User: The target is a sugar-phosphatase from Streptacidiphilus. The site mixes hydrophobic side chains with arginines, so a binder has to cover greasy surface while accommodating positive charge.

Target sequence: MAAHSSAPAVLTVDAVLFDNDGTLIDSVDSVRRSWALWAQEAGLPSEQLDKVGYLGRRVHEVIGELLPEQEVAEAAARVQQLELADAVNSRLLPGAEELLSALPRDRWAVVTATSRVLALRRFSTLGLTVPMLVGAEDVRRGHPDPEAFLTAAERLGVAPSRCLVVEDTPAGLAAGRAAGMRTLALATSHDPDELDADVMIADLSQVRPLVERDGTLALLVG

Starting minibinder, 93 residues: GPTFRFHLTYRSKKLGVEKSVDIEVEKLPGETVDEVQIKVVPAFDRAFAAMGVSPDLAAEQRRVLQAAVAAVEEYFDDGILPEIVELEIEDDD

The two are predicted to dock like this:
Amino acid sequence: MAAHSSAPAVLTVDAVLFDNDGTLIDSVDSVRRSWALWAQEAGLPSEQLDKVGYLGRRVHEVIGELLPEQEVAEAAARVQQLELADAVNSRLLPGAEELLSALPRDRWAVVTATSRVLALRRFSTLGLTVPMLVGAEDVRRGHPDPEAFLTAAERLGVAPSRCLVVEDTPAGLAAGRAAGMRTLALATSHDPDELDADVMIADLSQVRPLVERDGTLALLVG
Amino acid sequence: GPTFRFHLTYRSKKLGVEKSVDIEVEKLPGETVDEVQIKVVPAFDRAFAAMGVSPDLAAEQRRVLQAAVAAVEEYFDDGILPEIVELEIEDDD
């Protein structure tokens, strides 16, 4: 019998950087449908698409691994069109609304590998107010490069070591670690064995924030 | 605060229609660029629906949304609010 060692974690941070798809919004199936439809149109075998690992990554970068350079721009535009057309049926994941409502508006951001317009449509469909968004167009390099999370931290005025990344993908978690940030994984889109994070939970209802007098966030996780 | 004004024109040779609508989005005090842009999207989605713009024109709708979102960002960058932003969506044969 393995020894049981489990206690609720307390994460003390100054800002929380949330991924969108599969973290705040129940949209992973929408993303998968869009890629599957594009792959069918392109004559790409489903095995090849599944192997590349597209969740959490920018469309142009994923397609650059699949197609010749000359074909990337047209294919990426097509994937983005399919994603935008499918975006109208999103729902918030459990605990997301409650958590965001409890955080000061200047202490969190959404950081996404998807286009700005797609993210904005998903927010507007859900009536979600997001005071800070870093989208695919805001960076030169996407996940697993840390640039997007570092950009968000800079805009919030918070040191990377005082940030928590909340993510559901290996590429996003790798970006958070490369940024020198703490990481919390949600097991919504990948097998837990694929996720490397400081803390792992099933959904955001397991997170309870307390805003301390000095503005520090104490997040009770578990 | 400032009001972003868009004039959106829809032309379809297939259907023999030309329609226009004015879209206004107000920036409230303290709103970030992202918060204003979140309001732009549903305003345009309602306009597309009201004018009968087909979901099959997804590429053109995306291009129009990108342009509207960019107009908001430009104001936040340089403080210059155009009198009106002209946008067009066409359903060419």

How are mutations judged?

Reply: Every structure and every effect on binding comes from a computational model of the interface, not from measurement. Each trial mutates the binder and is compared with the current lead, initially the starting design.

User: What does E35→D do to affinity?

Reply: It sharply lowers predicted affinity. In the binder's first helix, E35 forms a salt bridge with target R105 and rests against target T129 and P131. Aspartate keeps the bridge but loses that packing, probably because it is one carbon shorter. Binder T32 also loses its hold on target P131, and binder I38 leaves target F123.

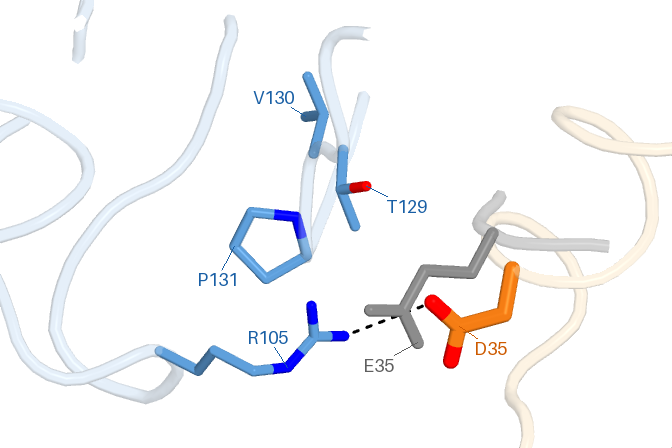
E35→D near target R105, T129 and P131, with the old side chain gray, the new one orange and target residues blue. These views use one predicted model apiece and draw its polar contacts as dashes; some don't hold up in repeat predictions, and the text doesn't count them.

User: Could L65→A boost binding?

Reply: No, predicted binding drops steeply. L65, in the second helix, lies against target V117, and with alanine the binder cannot be placed reliably. A methyl group likely cannot replace leucine's hydrophobic contact.

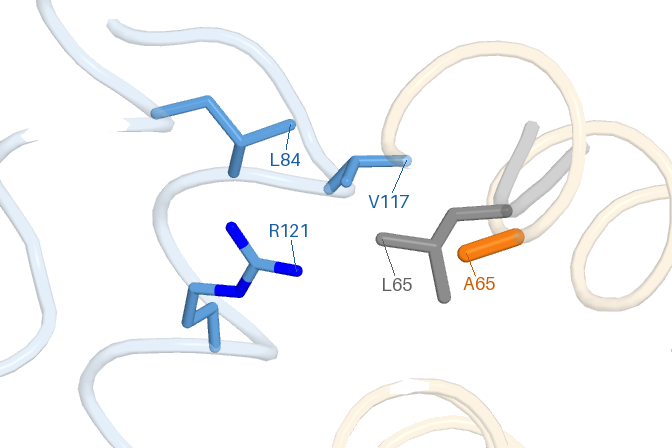
L65→A overlaid on the earlier design's pose, with target L84, V117 and R121.

User: Is binding preserved, improved or reduced following Q66→E?

Reply: It is predicted to improve, and this variant becomes the current lead. Both side chains contact target V117 from the second helix. Added negative charge may suit an arginine-rich site, but no new contact explains the gain.

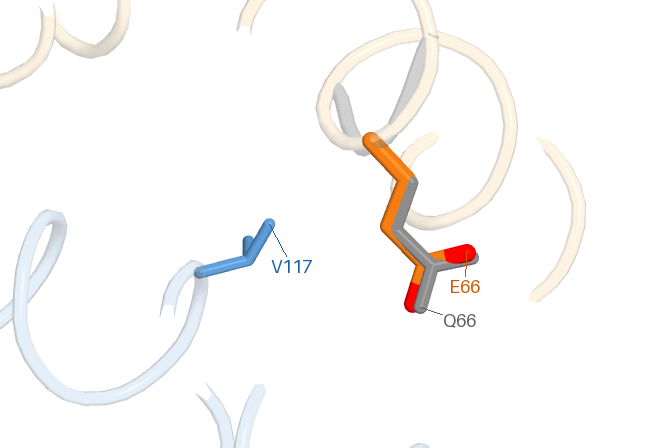
Q66→E beside target V117.

User: Does I84→V weaken binding?

Reply: No, modelled binding looks unaffected. Neither side chain at this loop position makes lasting contact with the target, so trimming a carbon plausibly matters little. The current lead keeps I84.

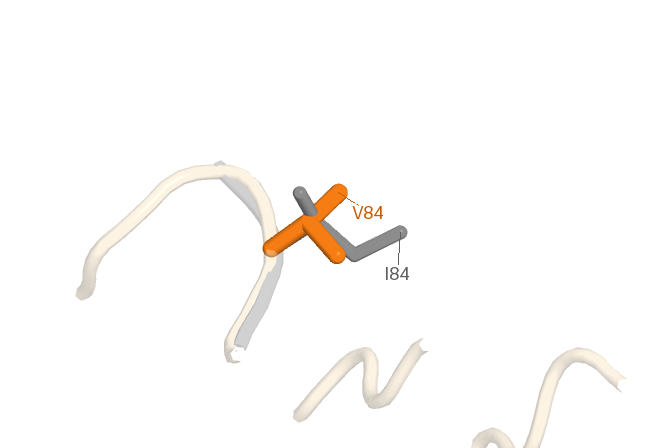
I84→V, with no target residue close enough to draw.

User: Determine whether E35→M retains, exceeds or falls short of the current lead's binding.

Reply: It is predicted to retain it, and E35 stays. Methionine gives up the salt bridge but lies along target R105, T129 and P131. Set beside the aspartate result, this suggests that reach and packing matter more here than charge.

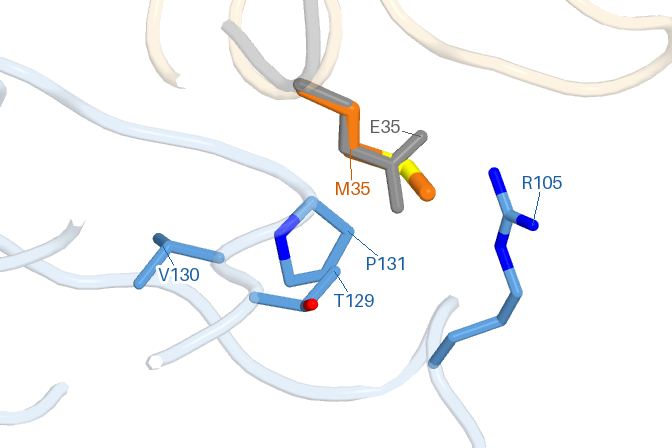
E35→M beside target R105, T129 and P131.

User: In deciding which designs to keep, should we expect V69→S to bind worse than the current lead?

Reply: Yes, it is expected to bind far worse. Valine in the second helix sits against target R116 and L120, whereas the small, polar serine only grazes L120. Binder R62 gains contact with target V117, but binder E66 ends up near the like-charged target E137. Lost hydrophobic packing is the likely cost, perhaps compounded by repulsion.

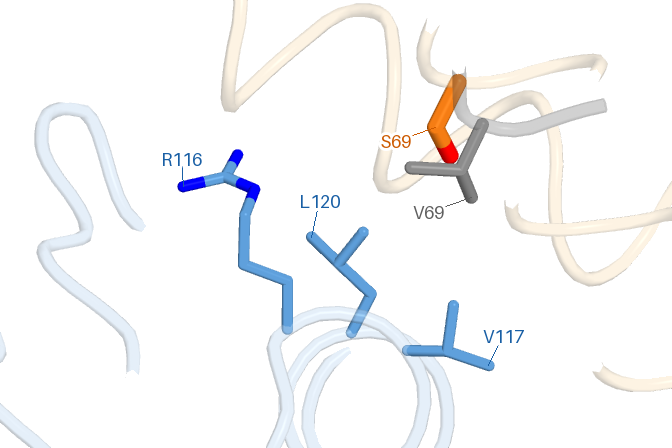
V69→S beside target R116, V117 and L120.

User: What does A58→M do to affinity?

Reply: It greatly lowers computed affinity. A58, in the second helix, just brushes target Q81 and A85, and the methionine variant has no dependable docked arrangement. There may be too little room for a long side chain, though no clash is established.

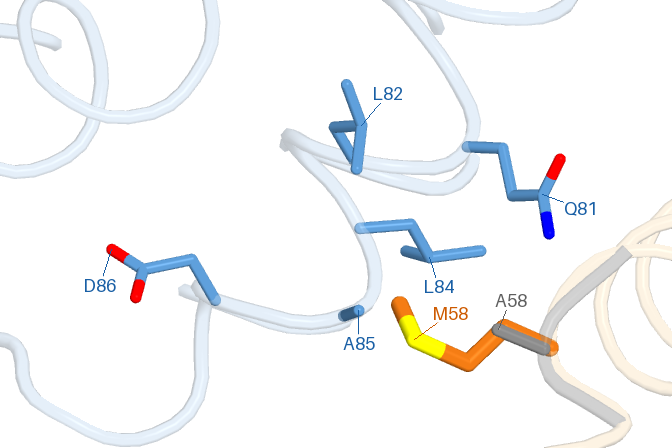
A58→M overlaid on the earlier design's pose, with target Q81, L84 and A85.

User: Could I38→Q strengthen binding?

Reply: No, it is predicted to reduce it. From the first helix, I38 nestles among target F123, S124, T129 and V130. Glutamine contacts target L120, F123 and V130 and hydrogen-bonds to the V130 backbone. That bond apparently does not repay placing a polar amide in a largely hydrophobic patch.

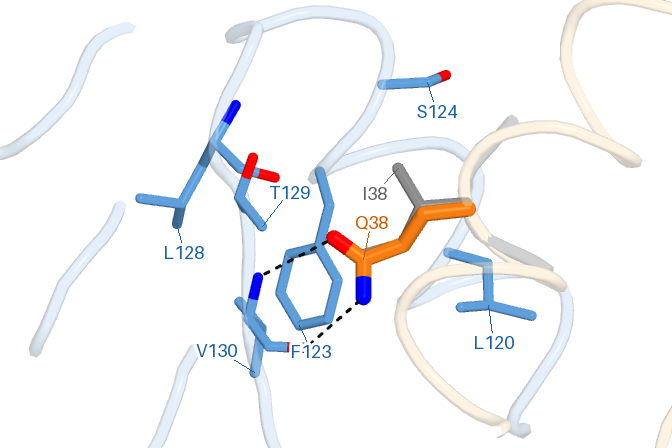
I38→Q among target L120, F123, S124, T129 and V130.

User: Does P42→A leave binding preserved, improved or reduced?

Reply: Improved, by prediction, so A42 joins E66 in the current lead. Proline presses against target S124, which alanine hardly reaches, while binder Q61 gains a hydrogen bond to target R121. Proline lacks the backbone NH that helices use for hydrogen bonding, so replacing it may let the first helix settle better.

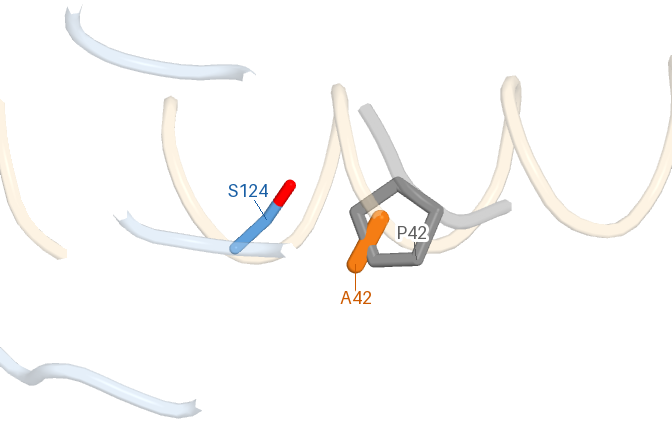
P42→A beside target S124.

User: Does D45→Q weaken binding?

Reply: Yes, in the model it does. D45, in the first helix, makes a salt bridge with target R121, where glutamine offers a hydrogen bond and packing. The backbones of binder I38 and A42 gain hydrogen bonds to target S124, and binder A58 meets target A85, yet these seem not to make up for the lost charge pair.

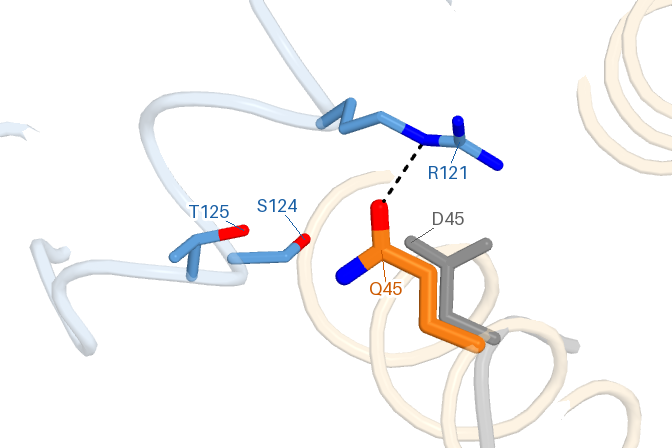
D45→Q beside target R121, S124 and T125.

User: Does the D34→A variant retain, exceed or fall short of the current lead's binding?

Reply: It retains it in the prediction, and D34 stays. This first-helix aspartate pairs with target R116, contacts target M132 and L133, and hydrogen-bonds to the L133 backbone. Alanine only skims that region. Binder V69 also loses target R116, and binder E73 approaches the like-charged target D138. The contacts do not explain why all this is tolerated.

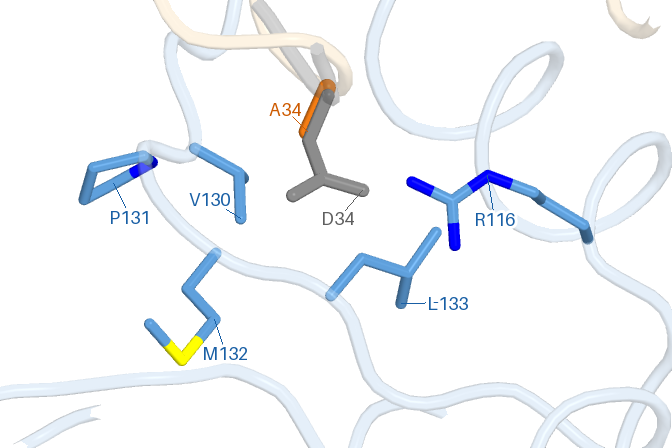
D34→A near target R116, M132 and L133.

User: Should the I38→H variant bind worse than the current lead?

Reply: Yes, its predicted binding is much worse. Histidine still meets target F123 and S124 and adds a hydrogen bond to the S124 backbone, but loses target V130. Binder Q37 and V69 both come off target L120. The polar ring probably fits poorly and disturbs neighbouring packing.

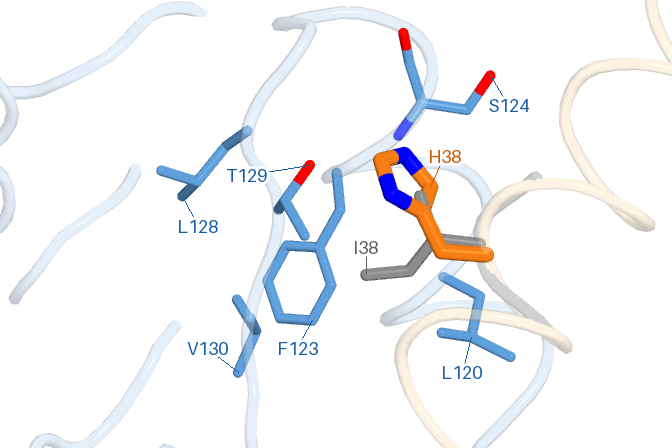
I38→H among target L120, F123, S124 and V130.

User: What does A42→K do to affinity?

Reply: Nothing meaningful: predicted affinity holds steady, and A42 stays. Lysine makes fuller contact with target S124 than alanine does, to no evident benefit. Both residues suit helices, which fits the idea that backbone geometry matters most here.

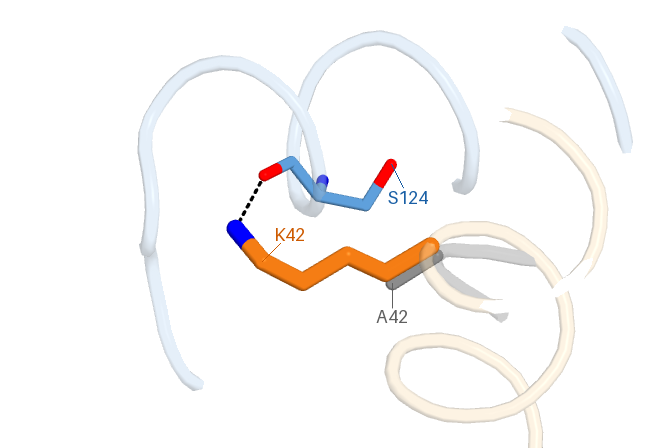
A42→K beside target S124.

User: Could I38→Y boost binding?

Reply: No, it is expected to reduce it. Tyrosine keeps target F123 and S124 but loses V130, and binder Q37 and V69 again part from target L120. A large, flat ring seems a poor substitute for isoleucine's compact, branched shape.

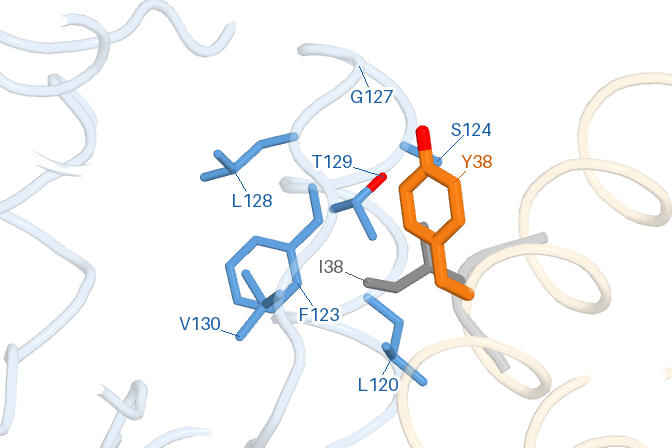
I38→Y among target L120, F123, S124 and V130.

User: Is binding preserved, improved or reduced after Q37→E?

Reply: Predicted binding is preserved, and Q37 stays. In the first helix, glutamate turns a hydrogen bond with target R116 into a salt bridge and still touches target L120. Binder E73 also pairs with that arginine, but binder V69 loses both target residues. The charge gains and packing losses may cancel.

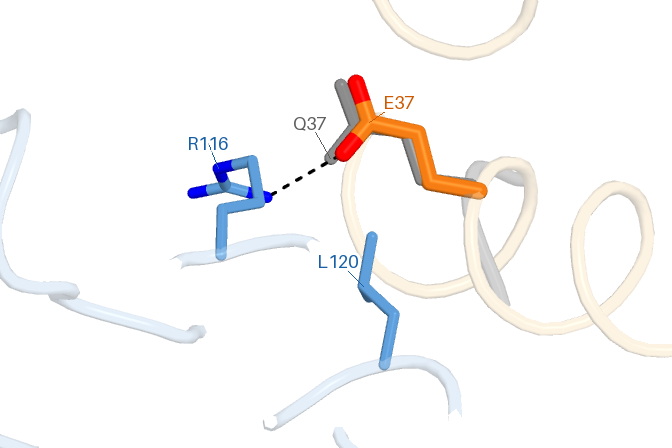
Q37→E beside target R116 and L120.

User: Which design ranks best overall?

Reply: The one carrying Q66→E and P42→A. Its interface is modelled with confidence, and it is predicted to bind far better than the start.

Its sequence: GPTFRFHLTYRSKKLGVEKSVDIEVEKLPGETVDEVQIKVVAAFDRAFAAMGVSPDLAAEQRRVLEAAVAAVEEYFDDGILPEIVELEIEDDD

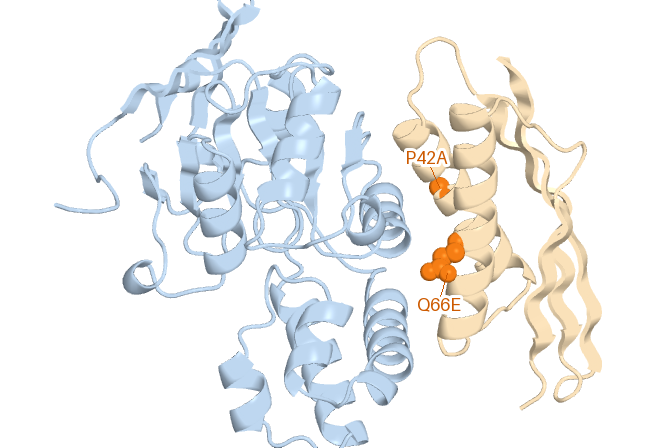
The final complex, with the target pale blue, the binder pale orange, and binder A42 and E66 as orange spheres.

User: What does this target want from a binder?

Reply: The predictions favor two helices presenting branched hydrophobic side chains: binder I38 against target F123 and V130, L65 against target V117, and V69 against target R116 and L120. Around these, they favor an acid at binder position 45 to pair with target R121, and a side chain at 35 long enough to reach target T129 and P131, whether glutamate or methionine. Glutamate is preferred to glutamine at 66, and alanine or lysine to proline at 42.

Binder positions 34, 37 and 84 tolerate the substitutions tried, so a salt bridge does not always add predicted strength. The changes to avoid are shortening 35 or 65, placing a small polar residue at 69, neutralizing 45, adding bulk at 58, and putting polar or aromatic side chains at 38.